Designing a minibinder against an SCP2 domain-containing protein

This site on the SCP2 domain-containing protein of Cytobacillus horneckiae poses a problem of mixed chemistry. Its helices display leucines and a phenylalanine among lysines, arginines and an aspartate, so a binder has to cover greasy surface without stranding charges away from water. The starting binder has 63 residues and meets the site with two helices.

Target sequence: MSSDFLKEKSKESGRKKEHFLRIIHIKKKAVVTKIEKLTAEFNQSLQNNAHIHQLVQHSLTILIETNGVKKSLALTTKQKLVINQKPPNTHDVYLRGQDDEIQSILLGSKSLKKAVENKEIELKASFRHILLLDSIFLLNRRR

Starting binder: SERQRRVIRKVKPLQKALDKAEESGGSPEREKIAERYDRIFGKFEESGDEDEEDEEEEEEEEE

This is the structural model for those sequences.
Amino acid sequence: MSSDFLKEKSKESGRKKEHFLRIIHIKKKAVVTKIEKLTAEFNQSLQNNAHIHQLVQHSLTILIETNGVKKSLALTTKQKLVINQKPPNTHDVYLRGQDDEIQSILLGSKSLKKAVENKEIELKASFRHILLLDSIFLLNRRR
Amino acid sequence: SERQRRVIRKVKPLQKALDKAEESGGSPEREKIAERYDRIFGKFEESGDEDEEDEEEEEEEEE
């Protein structure tokens, strides 16, 4: 085989790999956009549920992993969920699941506590943080 | 809403009780707290957010 043939196979493999990577990037970007939208919807609902802030005495860092995307969020004492631009090295809560299940939990249509008990999602957090988040998500349910 | 404020008033003492139980390292107290939590939110979910009337009278704990 000539070196030209090997170069041609290498270029073809490179084009297929680059196309595959573009598809992955588009899918991951869509997941990131969904997380941003969920955060905005959560905060919009908080405007109508101001009393919930009484339950949040310290900022809580939540690492969410879904569909191959990890995003660090902070639930602040100012009653706002924000995306950490510089994720901290540690987090108080780790939440992993499918994006539709994470959406249901954040919007309060499904109990975080029950979802963990049913093994529909993975959660690593102290019992105190589990109760706190479950309370907040259920109380902030959109009506 | 009034239902949310009632639930918050019941949940805040549970948070304090949980903090105290964790200082003592008491697993039985955690389980009791979880049961109380489940009763509070079981009623909250059962009644819905916008039912016309509250089903239970609570003792007055103003402020």

Every structure and every verdict on binding here is computed rather than measured. Each design makes substitutions in the best design so far, initially the starting binder. Residues belong to the binder unless called the target's.

1. K12 in the first helix rests against target Q54, and F44 in the second against target L139. How would K12→D with F44→Y change engagement with the target? Prediction: It weakens engagement. No reliable bound arrangement emerges, so contacts cannot show which substitution is responsible. Neither is kept.

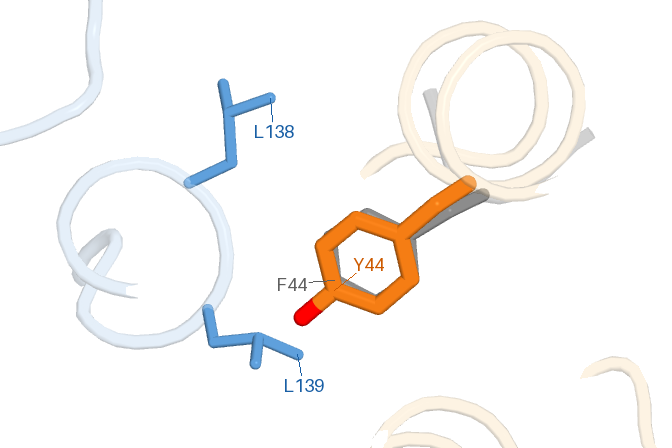
F44→Y beside target L138 and L139, with the old side chain gray, the new one orange and target residues blue. These views use one predicted model apiece and draw its polar contacts as dashes; only those that persist from model to model count as bonds in the text.

2. In the first helix, Q4 hydrogen-bonds to target N49 and the backbone of target L139, while Q15 bonds to the backbone of target L55 and touches target R128. With Q4→L and Q15→E, is binding tightened or loosened? Prediction: Loosened, by the look of it, and both are dropped. The pose is uncertain, but leucine cannot supply glutamine's side-chain hydrogen bonds, and charged glutamate cannot donate one, so either could contribute.

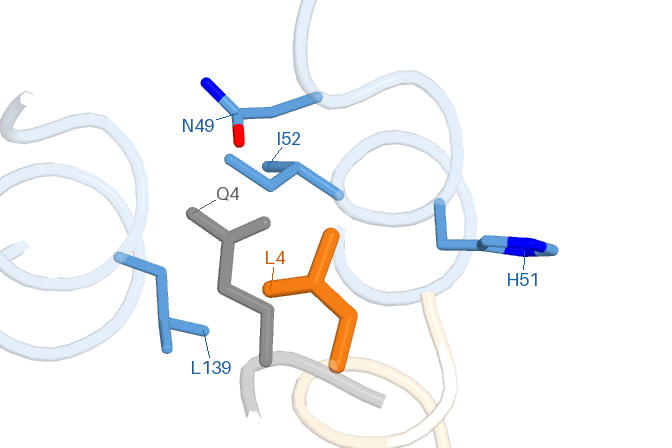
Q4→L among target N49, H51, I52 and L139.

3. E22 in the first helix only grazes target R128. Y37 in the second lies against target K113, L131 and D134, hydrogen-bonding to that aspartate and the backbone of target S135. What do E22→L and Y37→F do to affinity? Prediction: They lower it sharply and are discarded. The binder has no dependable placement. Losing the tyrosine hydroxyl is a plausible cost, though it cannot be separated from losing the glutamate.

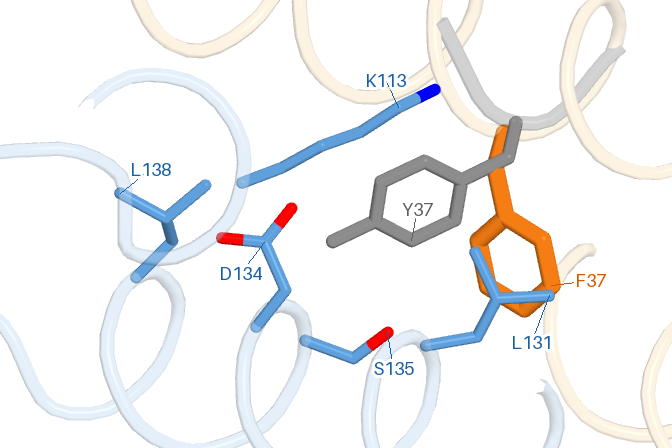
Y37→F with target K113, L131, D134, S135 and L138.

4. K12 lies against target Q54. Is binding enhanced by K12→D alone? Prediction: No, diminished, so lysine stays. The complex is too uncertain to read, but short, charged aspartate probably lacks the hydrocarbon reach that lysine offers this surface.

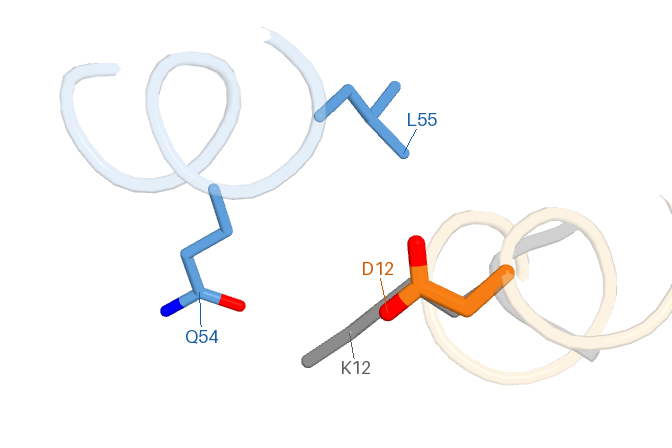
K12→D near target Q54 and L55.

5. In the second helix, R30 leans on target F127 and D38 forms a salt bridge with target K113. Do R30→W and D38→Y reduce how well the binder holds on? Prediction: Yes, the hold is greatly reduced, and neither is retained. No clear pose results. Removing the charge that pairs with the target lysine may hurt, as may fitting in two bulky rings.

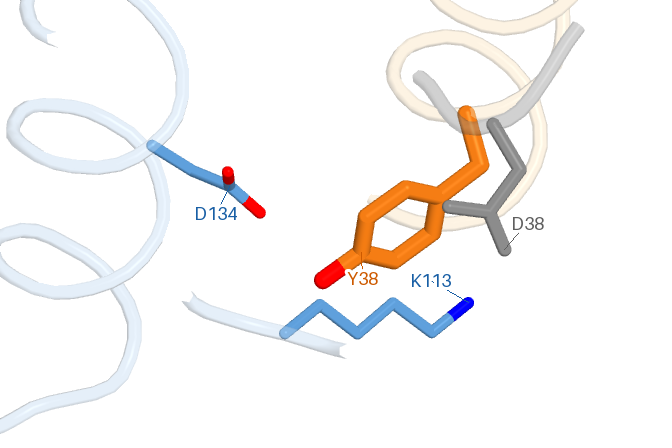
D38→Y beside target K113 and D134.

6. Q15 reaches the backbone of target L55 and touches target R128, while R30 meets target F127. What would you expect Q15→S and R30→P to do to binding strength? Prediction: Probably weaken it greatly, so both are set aside. Without a trustworthy pose, chemistry suggests that serine is too short to replace glutamine and that proline may disturb the second helix.

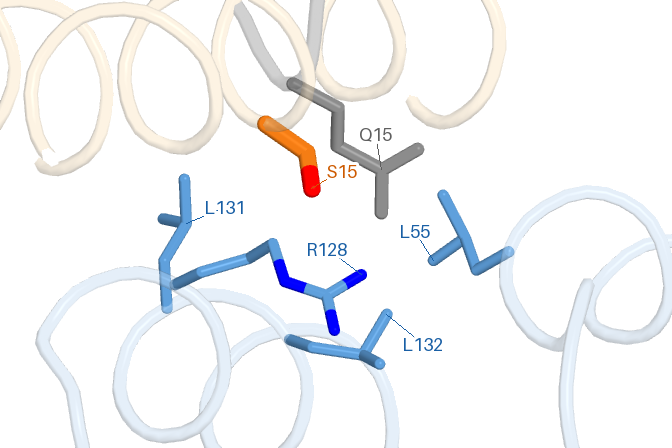
Q15→S with target L55, R128, L131 and L132.

7. D49, in the loop after the second helix, forms a salt bridge with target R143. How would D49→E change engagement? Prediction: It leaves engagement about the same, and aspartate stays. E49 makes no lasting contact with the target, which suggests that this bridge contributes little.

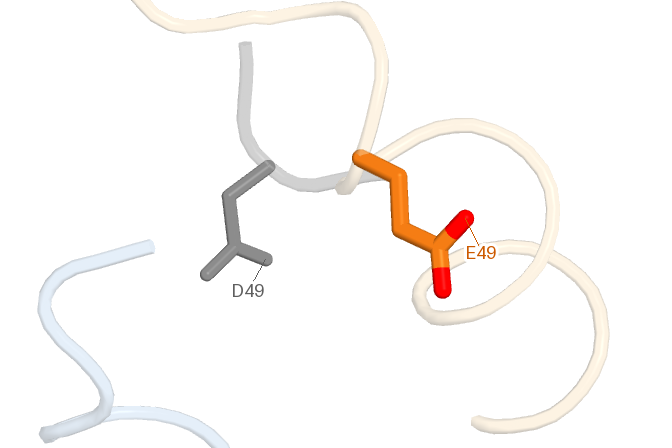
D49→E, with the old binder laid onto the new pose and no target residue close enough to draw.

8. K12 touches target Q54, and D38 pairs with target K113. With K12→F and D38→E, is binding tightened or loosened? Prediction: Loosened, it seems, and the pair is dropped. The new contacts are unresolved. A rigid ring may fit poorly at position 12, or the longer acid may misalign the salt bridge.

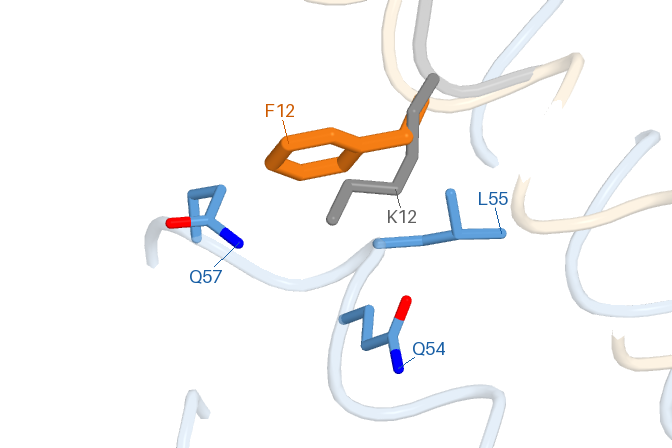
K12→F near target Q54, L55 and Q57.

9. E22 makes only glancing contact with target R128. What does E22→F do to affinity? Prediction: It lowers affinity steeply, so glutamate stays. So slight a contact does not explain the loss, and no credible pose is available. Perhaps attraction between the acid and the target arginine matters even without close packing.

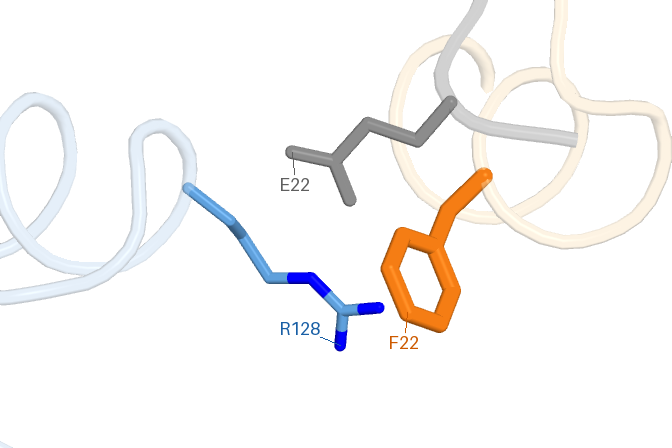
E22→F beside target R128.

10. R30 lies against the ring of target F127. Is binding enhanced by R30→W alone? Prediction: No, diminished, and arginine remains. The binder's placement is unsettled, but a flexible chain may fit here better than a broad indole. The larger loss in design 5 suggests that D38→Y adds a cost of its own.

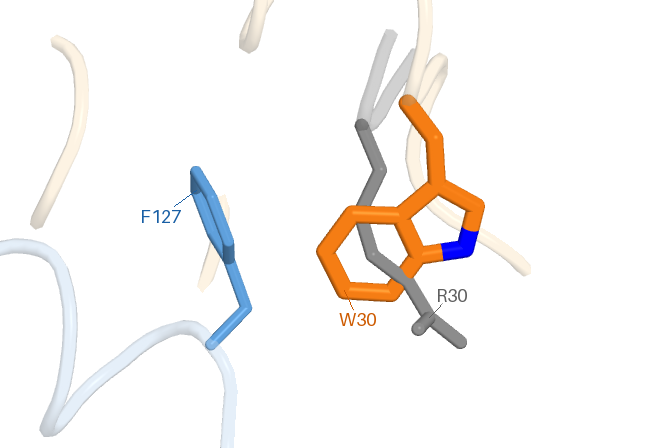
R30→W beside target F127.

11. A34, a turn beyond R30 in the second helix, also touches target F127. Does A34→G reduce how well the binder holds on? Prediction: No, the hold becomes firmer, making this the best design so far. G34 scarcely brushes target F127, while Y37 gains packing against target S135. Glycine usually destabilizes a helix, but removing the methyl group may let this one settle more favorably.

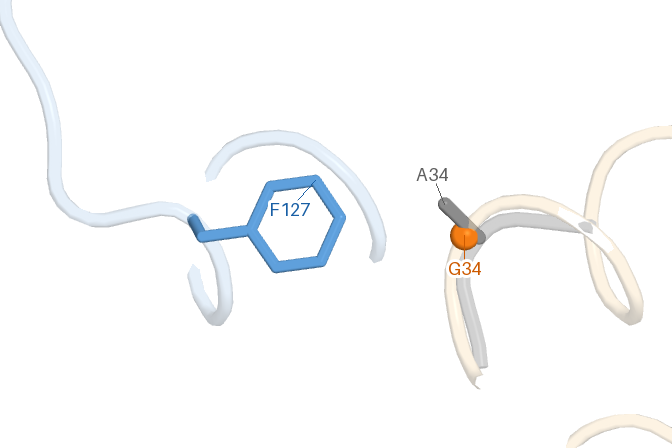
A34→G beside target F127.

12. K12 contacts target Q54, and F44 contacts target L139. What would you expect K12→L and F44→Y to do to binding strength? Prediction: Probably strengthen it, and both are carried forward with G34. L12 packs against target Q54 and L55, Y44 keeps target L139 and hydrogen-bonds to target R143, and E45 now reaches target L138. Leucine plausibly extends the nonpolar contact while tyrosine adds a polar one, but neither can be credited alone.

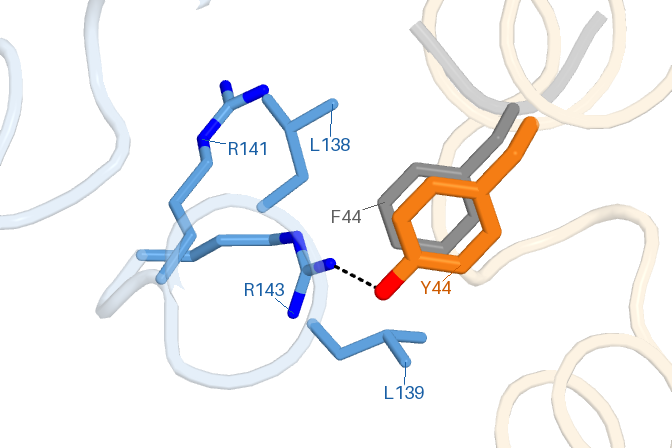
F44→Y with target L138, L139, R141 and R143.

13. Y44 now rests on target L139 and bonds to target R143. How would Y44→I change engagement? Prediction: It weakens engagement severely, so tyrosine stays. I44 loses both contacts and merely skims target R141. Hydrophobicity alone seems insufficient, and the position probably needs the reach of an aromatic ring.

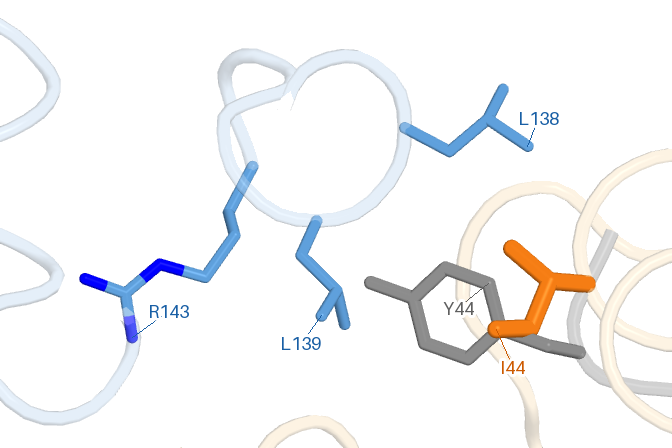
Y44→I with target L138, L139 and R143.

14. S1, at the binder's tip, hardly meets target H51, while F41 in the second helix sits against target S135, L138 and L139. With S1→N and F41→Y, is binding tightened or loosened? Prediction: Much loosened, by the look of it, and both are rejected. N1 finds no stable partner. Y41 keeps the ring's contacts and hydrogen-bonds to target S135, but among other shifts Q4 loses target H51 and Y37 loses target K113. The contacts do not clearly explain so large a loss, though accommodating the hydroxyl may be costly.

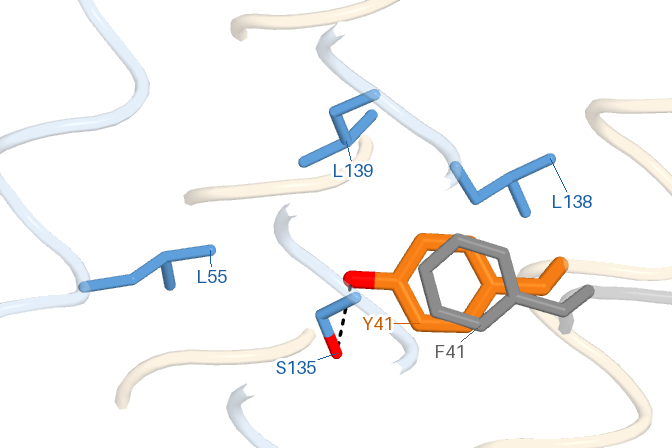
F41→Y among target L55, S135, L138 and L139.

15. E45 in the second helix forms a salt bridge with target K114 and touches target L138, while D49 pairs with target R143. What do E45→Y and D49→E do to affinity? Prediction: They lower it greatly and are not kept. Y45 bonds to the backbone of target G108 and lies against target S111, L138 and R141, but both salt bridges disappear. Since D49→E is about neutral in design 7, losing the charge at position 45 is the likelier cause, although the backgrounds differ.

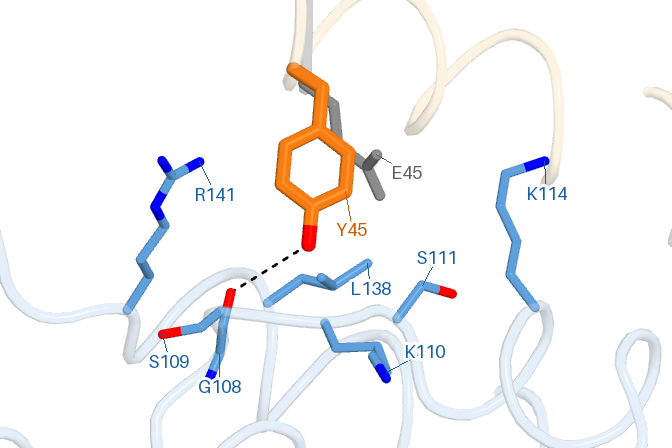
E45→Y with target G108, S111, K114, L138 and R141.

16. D19 in the first helix forms a salt bridge with target R128, and F41 covers target S135, L138 and L139. Is binding enhanced by D19→E with F41→R? Prediction: Yes, enhanced, and both enter the best design so far. E19 touches target R128 without the bridge. R41 runs along target S111 and L138 and forms a salt bridge with target D134. V11 gains target S135, and Q15 moves its backbone hydrogen bond from target L55 to target R128. Arginine may suit this spot by combining packing with charge pairing, though the gain belongs to both substitutions together.

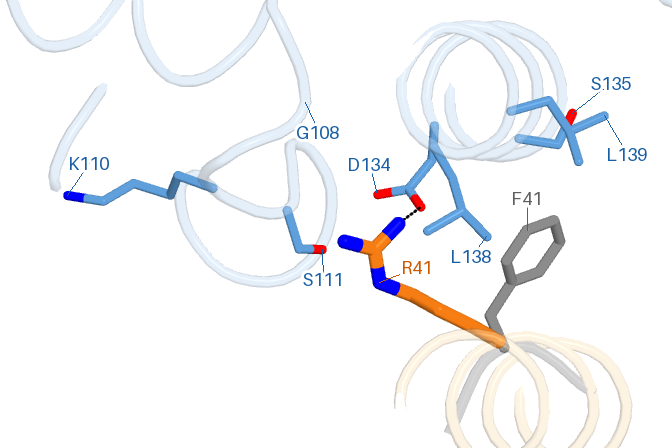
F41→R with target S111, D134, S135, L138 and L139.

17. R41 touches target S111 and L138 and pairs with target D134. Does R41→Y reduce how well the binder holds on? Prediction: Yes, the hold is reduced, so arginine stays. Y41 bonds to target S135 and packs against target L138 and L139, but the salt bridge goes, and Y37 also loses target D134. Engaging that aspartate appears more valuable than the hydroxyl's new bond.

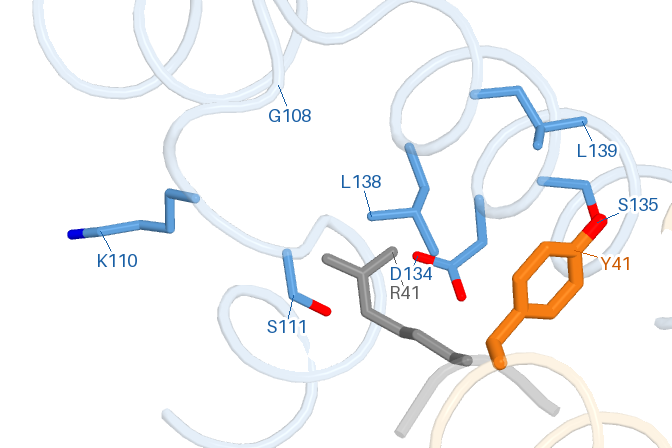
R41→Y with target S111, D134, S135, L138 and L139.

18. In the best design so far, E22 forms a salt bridge with target R128, while D49 only brushes target R143. What would you expect E22→W and D49→Q to do to binding strength? Prediction: Probably weaken it, and both are dropped. Neither new residue holds a consistent contact, although Q15 gains a hydrogen bond to target R128. The lost bridge is the likelier cause, in keeping with the other nonpolar replacements at position 22.

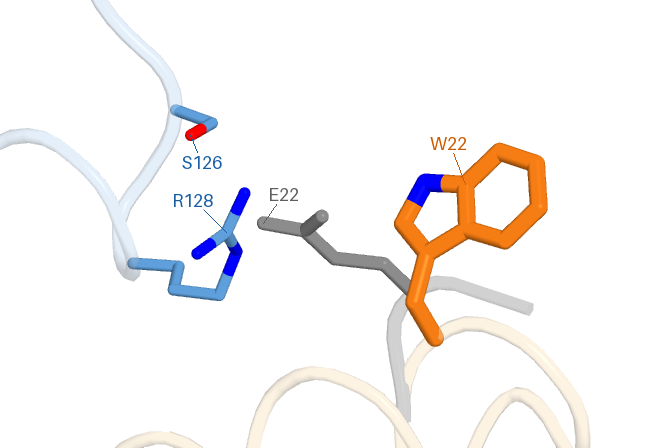
E22→W near target S126 and R128.

19. I8 in the first helix nestles among target H51, Q54, L55 and L139. How would I8→F change engagement? Prediction: It weakens engagement greatly, and isoleucine stays. F8 touches the same residues, but V11 loses target L55 and S135, and Q15 loses its bond to the backbone of target R128. The larger ring probably props part of the helix away from the target.

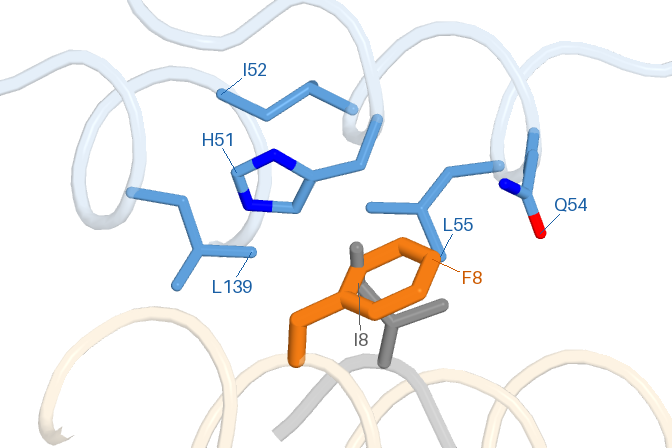
I8→F among target H51, I52, Q54, L55 and L139.

The best overall is design 16, which carries K12→L, D19→E, A34→G, F41→R and F44→Y. It is predicted to bind far better than the starting binder, with a confidently modelled interface.

Final binder: SERQRRVIRKVLPLQKALEKAEESGGSPEREKIGERYDRIRGKYEESGDEDEEDEEEEEEEEE

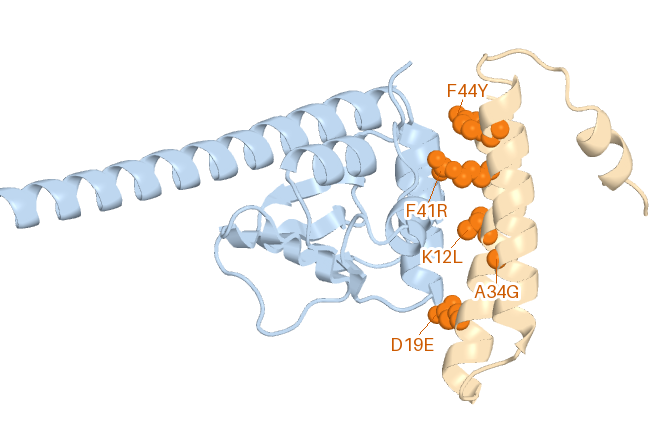
The whole final complex, with the target pale blue, the binder pale orange and side chains that differ from the start as orange spheres.

Along the first helix, the predictions favor aliphatic side chains against target L55 and L139, supplied by V7, I8, V11 and L12. Q4 and Q15 flank them with hydrogen bonds, and an acid at position 22 faces target R128.

Along the second helix, they favor arginine at position 30 and tiny glycine at 34 near target F127, with Y37 and R41 both engaging target D134. Position 44 suits an aromatic ring over target L138 and L139, although its hydrogen bond to target R143 is absent from the final model. Acids appear preferable at positions 38 and 45, on evidence from paired substitutions, while position 49 seems to matter little.

The predictions disfavor extra bulk at positions 8 and 30, aspartate at 12, tyrosine at 41, isoleucine at 44, and aromatic rings in place of the acids at 22, 38 and 45. Added contacts alone do not ensure better predicted binding when they cost a charge pair or disturb the neighbors' fit.